Q: What are the two sequences?

A: The target is a bacterial YaeQ family protein, possibly just one domain of it: MALKATIFKADISITDMDRNYYNDHNLTIARHPSENDERMMLRIIAFIVNAHEHLQFTKGLSDDDVPDLWQKNFSDEIELWIELGQPSEQRIKKGCNQSQHMMIYAYADNSFEAWWKKEQNKLHTRKNLSVFTLPESLAGTLANAVQRSMQIQVTIQDGQMWLTIEGTEVTESVEIAIQKHM

The starting design is a 69-residue minibinder: MTLEEAAKKADEVIRVSEDKILFVFDDWFKAKIVKDQLWFEYKKKGELKEVKIKIYFKDGKYVVEFERR

A model of the two together, with the target as the first chain:
């Protein structure tokens, strides 16, 4: 019996004053059977930070040849390659070589800290790589706000990101603090 | 964003020809913002088919290439 993805809807209203980007996105998001709500919400945050009409969720965990999100130009060249968690050295080499810029987003948990301690010196040599984390405490907060149909408002100003999800405990703006490690 | 505004934000500007300008950046986000805002400007004018706007990484830098067709 093959496990099937669970389908979520996310209607996201973005007011990004730092990029002068004001748009609504109506997303259909497939949560992979091996993916939890914390990871799904991290994908959504990475989408919001980098929002563009051509930024796409991919098959992700179902396909070893793709990132979690990418943006391509009209010539099918990959401008942006976004992965979650602690990808292998082989995957980082692939993303950096096959795209103009690669990003990694993770929660700053023990797994990330161990990975970062081990890998940071080698990763420093990748000039087109960025590594970002959200506070570990946000993983639970975001996961608890998950609904099959989500209405999300986001304001980004002066490097600060504030998020509201209607009908949840995130009804007053919650800051999504993002730390850049490289 | 106009081409003049893009030039003010870039770390370096290289005019390749009358029709081709390179805006050079050390930072992905700065380059991406300029690329996207230039793209949006020409979309809003209805002139996207008359220009080529792309972003790429070369020699340790991000380049936003603008070219009139």
């Amino acid at each position: 019996m093959a496990l099937k993805a669970t389908i979520f809807k996310a209607d996201i209203s973005i007011t990004d004053m730092d990029r002068n980007y004001y748009n609504d996105h109506n997303l259909t998001i497939a949560r992979h059977p091996s993916e939890n709500d914390e990871r799904m919400m991290l994908r959504i945050i990475a989408f919001i930070v980098n929002a563009h009409e051509h930024l796409q969720f991919t098959k992700g965990l179902s396909d070893d040849d793709v990132p979690d999100l990418w943006q391509k130009n009209f010539s099918d060249e990959i401008e942006l390659w976004i992965e979650l968690g602690q990808p292998s050295e082989q995957r980082i080499k692939k993303g950096c070589n096959q795209s103009q810029h690669m990003m990694i987003y993770a929660y700053a948990d023990n797994s990330f800290e161990a990975w970062w301690k081990k890998e940071q010196n080698k990763l420093h040599t990748r000039k087109n790589l960025s590594v970002f984390t959200l506070p570990e405490s946000l993983a639970g907060t975001l996961a608890n706000a998950v609904q099959r149909s989500m209405q999300i408002q986001v304001t980004i100003q002066d490097g600060q990101m504030w998020l509201t999800i209607e009908g949840t405990e995130v009804t007053e703006s919650v800051e999504i603090a993002i730390q850049k490690h490289m | 964003m106009t081409l003049e505004e893009a030039a003010k934000k870039a770390d370096e500007v290289i005019r390749v020809s009358e029709d081709k300008i390179l805006f050079v950046f050390d930072d992905w986000f700065k380059a991406k913002i300029v690329k996207d805002q230039l793209w949006f400007e020409y979309k809003k004018k209805g002139e996207l088919k008359e220009v080529k706007i792309k972003i790429y990484f070369k020699d340790g830098k991000y380049v936003v290439e603008f070219e009139r067709r």

Q: Where do they meet?

A: The binder's second helix runs past target residues R19, H52, E53, E79 and M103, while its third and fourth strands meet the target's Q100, H101, K127 and N128. All structures and outcomes here are computed, and none has been confirmed by experiment.

Q: What do the binder mutations D27E, F29V and F57H do in round one?

A: Predicted affinity decreases sharply, and the binder has no reliable placement. D27 formed a salt bridge with target K180, F29 rested on M103 and F132, and F57 on Q100, K127 and N128. Shrinking both phenylalanines probably costs nonpolar contact.

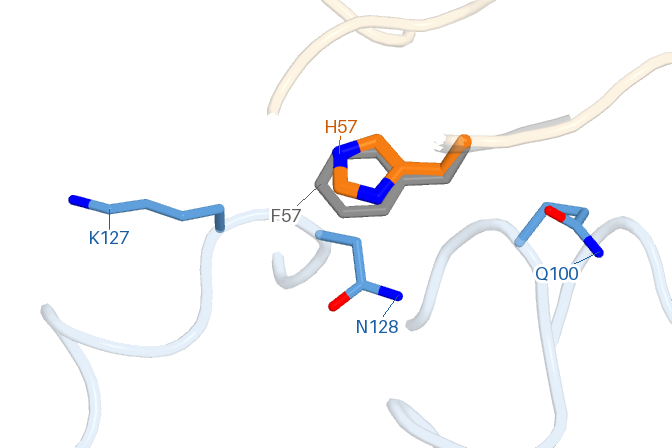
F57H is overlaid on the earlier pose near Q100, K127 and N128, with the old side chain gray, the new orange and target residues blue. Dashes in these pictures mark polar contacts in a single prediction; some don't hold up in repeat predictions, and the text doesn't count them.

Q: What about Y56D and F57K, on the third strand?

A: The variant ranks far lower. Both rings lay against target Q100. Now D56 sits near the target's similarly charged E77, and K57 holds no lasting contact. Contacts shift elsewhere too, with binder Y62 losing its hydrogen bond to H101. Charges seem poor substitutes for these rings.

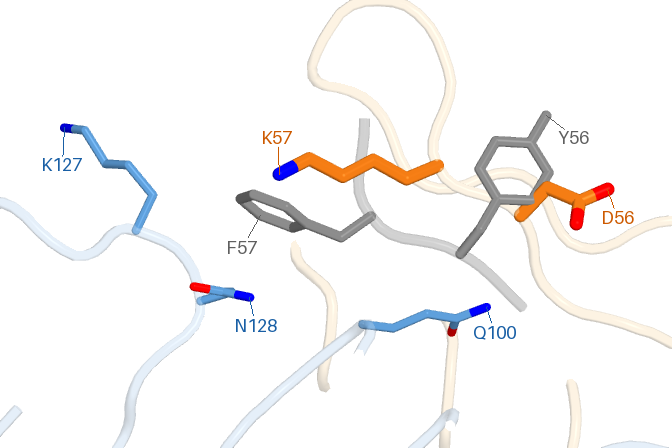
F57K and Y56D appear with target Q100, K127 and N128.

Q: How do F29L, D36S and Y62E fare?

A: Computed binding goes down steeply, leaving the pose uncertain. D36 hydrogen-bonded to target H52, which serine may be too short to reach. Glutamate lacks the ring Y62 laid against H101 and N128, and leucine is less broad than F29.

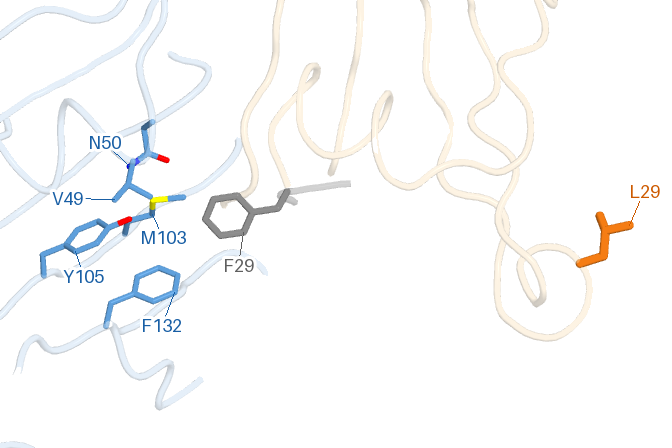
F29L is overlaid on the earlier pose near target M103 and F132.

Q: And F29I, Q37W and Y62L?

A: They are predicted to diminish binding greatly, and no dependable pose emerges. Q37 hydrogen-bonded to the backbone of target R19, where tryptophan would be bulky. The other two mutations stay hydrophobic but lose their rings, so shape may matter.

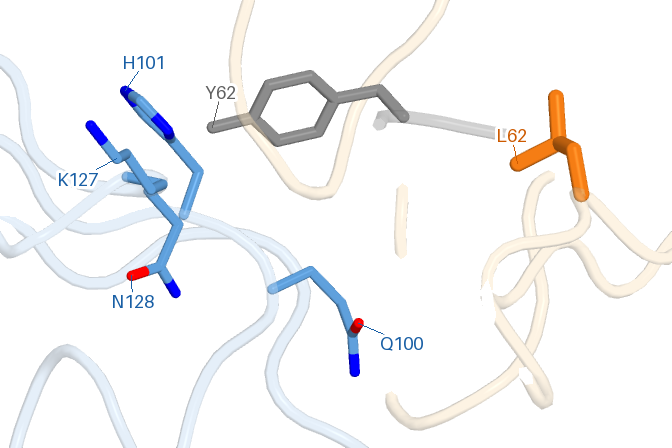
Y62L is overlaid on the earlier pose near target H101 and N128.

Q: Round five pairs K32L with Y62F. What happens?

A: Predicted affinity decreases heavily, with the placement in doubt. Leucine cannot make K32's hydrogen bond to target Q71, and phenylalanine lacks the hydroxyl Y62 offers H101. Either loss could be responsible.

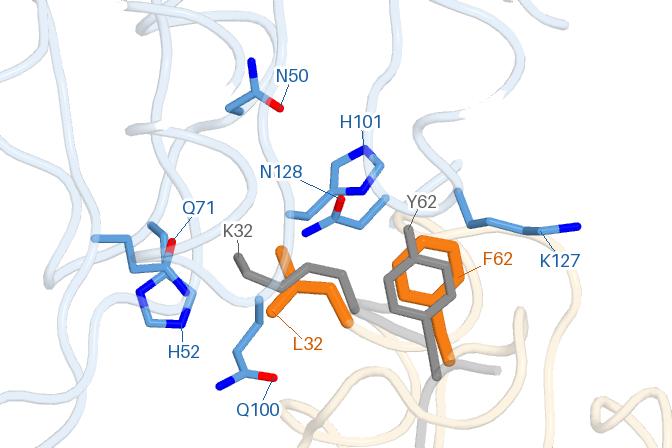
Y62F and K32L appear with target Q71, H101 and N128.

Q: What comes of F29Y, D36Y and Y56N?

A: This design ranks much lower and finds no convincing pose. Plausibly, a hydroxyl at 29 suits the target's nonpolar M103 and F132 poorly, tyrosine at 36 crowds H52, or asparagine covers less of Q100 than Y56 did.

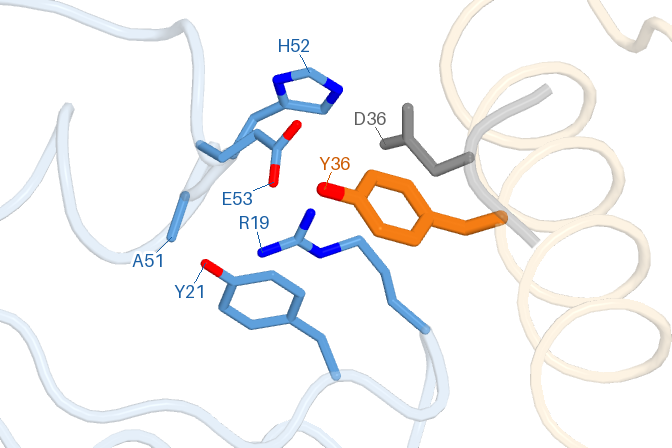
D36Y appears with target Y21, H52 and E53.

Q: How about K43M with F57Y?

A: Computed binding goes down a long way, and the arrangement is unresolved. Uncharged methionine cannot keep K43's salt bridge to target E53, while tyrosine adds a hydroxyl to the ring beside K127 and N128. Their effects cannot be separated.

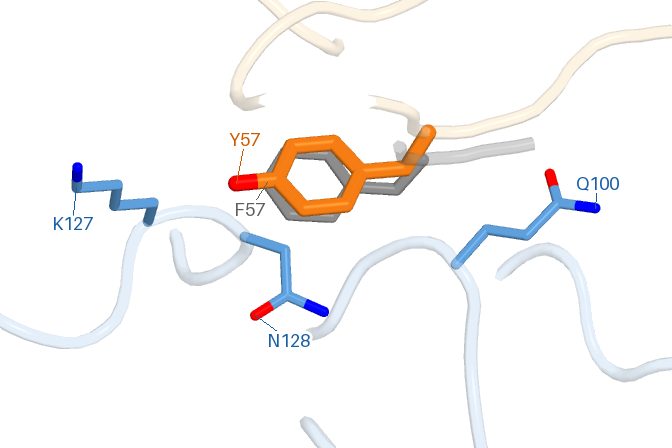
F57Y appears with target Q100, K127 and N128.

Q: What follows from K32E, K43L and I55M?

A: A large decrease in predicted affinity, without a trustworthy pose. The binder's helix loses the lysines that reached target Q71 and E53, and gains negative charge facing an acidic surface. Flexible methionine may also fit against E79 less snugly than I55.

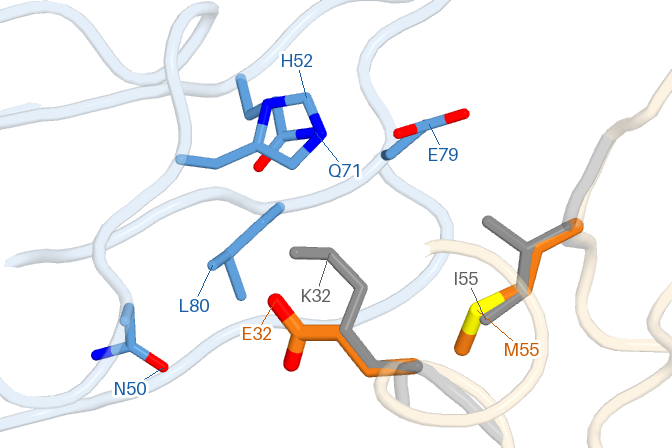
K32E and I55M are overlaid on the earlier pose near target Q71 and E79.

Q: What if F57Y comes with K43Q?

A: The pair ranks far below the current lead. Y57 keeps the backbone hydrogen bond to target Q100 and the packing F57 had, whereas Q43 lets go of E53. That points toward the lost salt bridge, though the hydroxyl could also carry a cost.

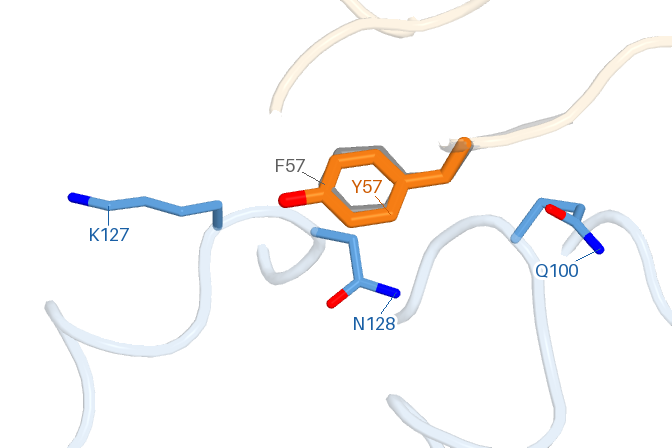
F57Y is shown beside target Q100, K127 and N128.

Q: Round ten brings K32E and F57S. What is the result?

A: They are predicted to diminish binding severely, and the model cannot settle on a pose. Serine offers little to cover target Q100, K127 and N128, and glutamate reverses the charge of the side chain that bonded to Q71.

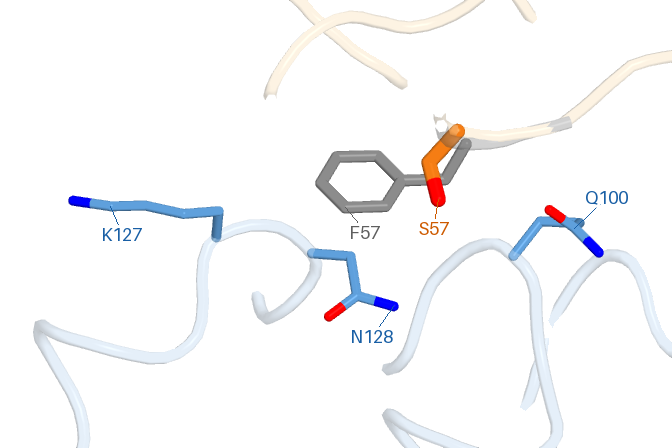
F57S is overlaid on the earlier pose near target Q100, K127 and N128.

Q: And K43R with I55F?

A: Computed binding goes down sharply, with no credible placement. Arginine keeps the charge that paired with target E53, so its shape, or phenylalanine's extra bulk where I55 met E79, may be the obstacle.

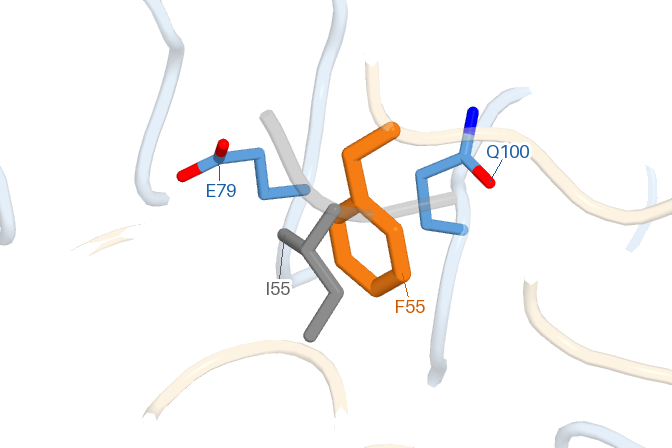
I55F appears with target E79 and Q100.

Q: What do I33D, D36N and F57K do?

A: The design ranks much lower, and its pose is unreliable. I33 leaned on target R19, D36 bonded to H52, and F57 covered the Q100 region. Lysine at 57 also featured in round two's decline, making it a suspect, although it is never tested alone.

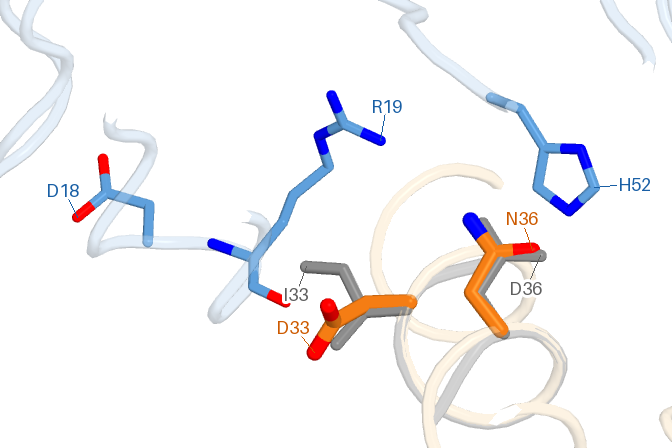
D36N and I33D are overlaid on the earlier pose near target R19 and H52.

Q: How do F40R and E41Y, on the second helix, fare?

A: Predicted affinity increases, and this becomes the current lead. Neither original residue had a stable target contact. R40 now lies against target Y21 and forms a salt bridge with E53, which K43 gives up. Binder K54 also gains a salt bridge to E77. Y41 stays out of contact, so arginine, suited to both an aromatic ring and an acid, is the likelier contributor.

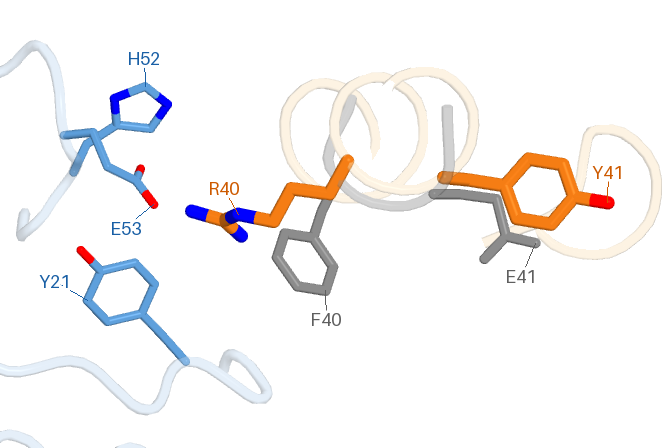
F40R and E41Y appear with target Y21, H52 and E53.

Q: On that lead, what about W28F, I33E and K52R?

A: Computed binding goes down greatly. W28 touched target E79, L80 and H101; the smaller F28 keeps the latter two and trades E79 for M103. E33 only grazes D18 and R19, and binder position 52 makes no lasting contact either way. D27's salt bridge and Y62's packing on N128 also vanish, suggesting the binder sits differently.

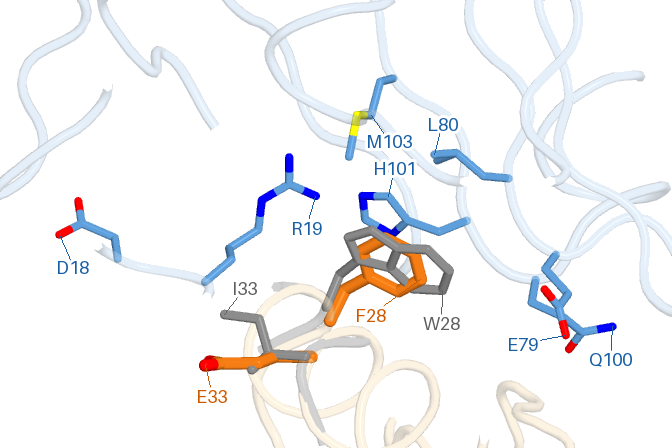
W28F and I33E appear with target R19, E79, L80, H101 and M103.

Q: What happens with I33Q and I55W?

A: The variant ranks far lower, with no clear pose. Glutamine replaces the nonpolar side chain on target R19, and tryptophan may be too large for I55's place against E79.

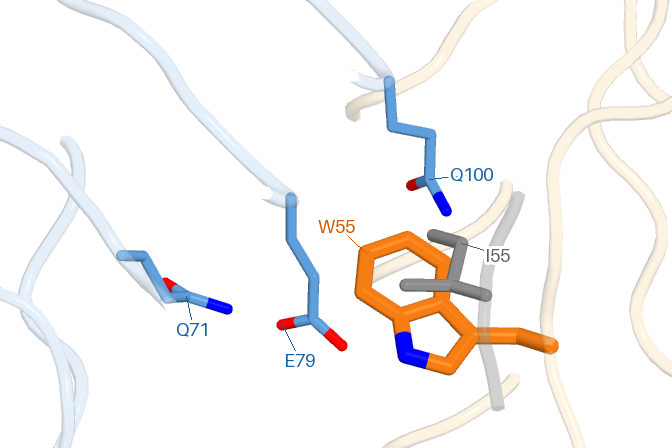
I55W appears with target Q71, E79 and Q100.

Q: And D36V with I55T?

A: Predicted affinity decreases steeply, and the placement is again doubtful. Valine's side chain cannot hydrogen-bond to target H52, while threonine, smaller and more polar than isoleucine, probably packs less well on E79.

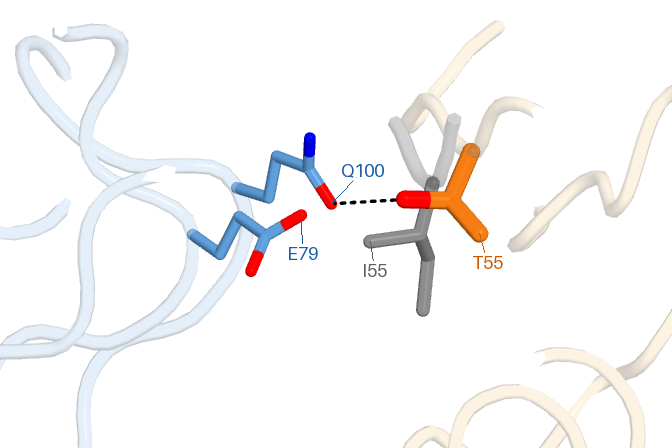
I55T is shown beside target E79 and Q100.

Q: What do K32R, I33D and K54D do?

A: Together they are predicted to boost binding, and all three are carried forward. R32 hydrogen-bonds to target N50, where K32 reached Q71. The rest looks unfavorable: D33 loses the contact with R19, D54 swaps the E77 salt bridge for a position near negatively charged E79, and binder D27 and Q37 lose their bonds. Arginine may help, but the contacts do not fully explain the gain.

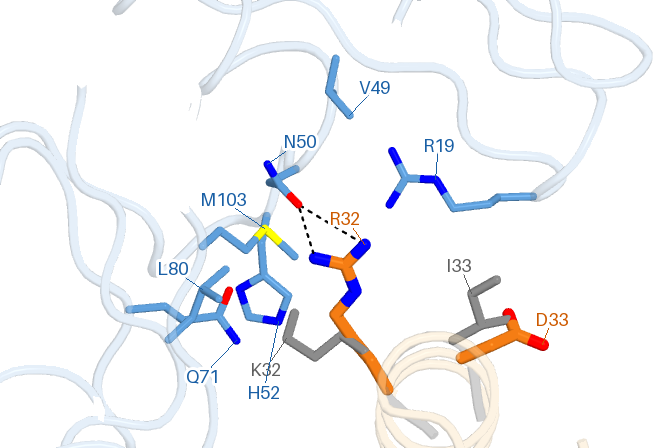
K32R and I33D appear with target R19, N50 and Q71.

Q: Which design is best overall?

A: That one, which adds K32R, I33D and K54D to F40R and E41Y. It ranks higher than the start, and its interface is predicted with confidence: MTLEEAAKKADEVIRVSEDKILFVFDDWFKARDVKDQLWRYYKKKGELKEVKIDIYFKDGKYVVEFERR

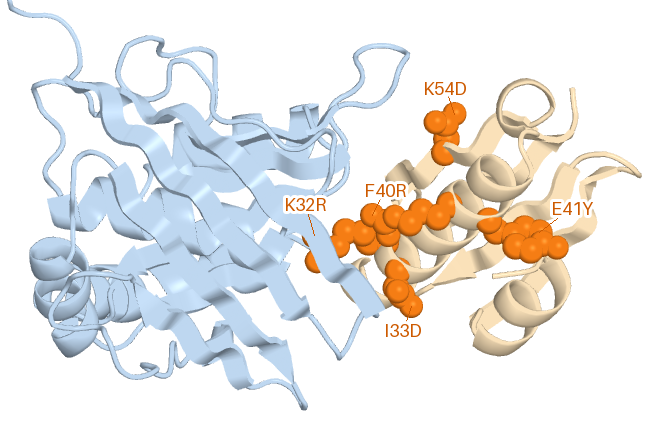
The final complex shows the target in pale blue and the binder in pale orange, with changed side chains as orange spheres.

Q: What does this target want from a binder?

A: The predictions favor aromatic side chains at the core of the interface: binder W28 on target L80 and H101, F29 on M103 and F132, Y56 on Q100, F57 on Q100, K127 and N128, and Y62 on H101 and N128. F57's backbone and Y62 also supply hydrogen bonds. Around them, W39 rests on target E53, the compact I55 and positive K35 meet E79, D36 bonds to H52, and R32 bonds to N50.

A positive residue at 40 or 43 near target E53 looks helpful in earlier designs, although that salt bridge is not among the final contacts. Binder positions 33 and 54 can tolerate aspartate, at least alongside R32.

The predictions argue against shrinking the core rings or replacing them with charges, resizing I55, replacing D36, or putting leucine or glutamate at 32. Since mutations always come in groups, these preferences are inferred from combinations, and no single residue's effect is isolated.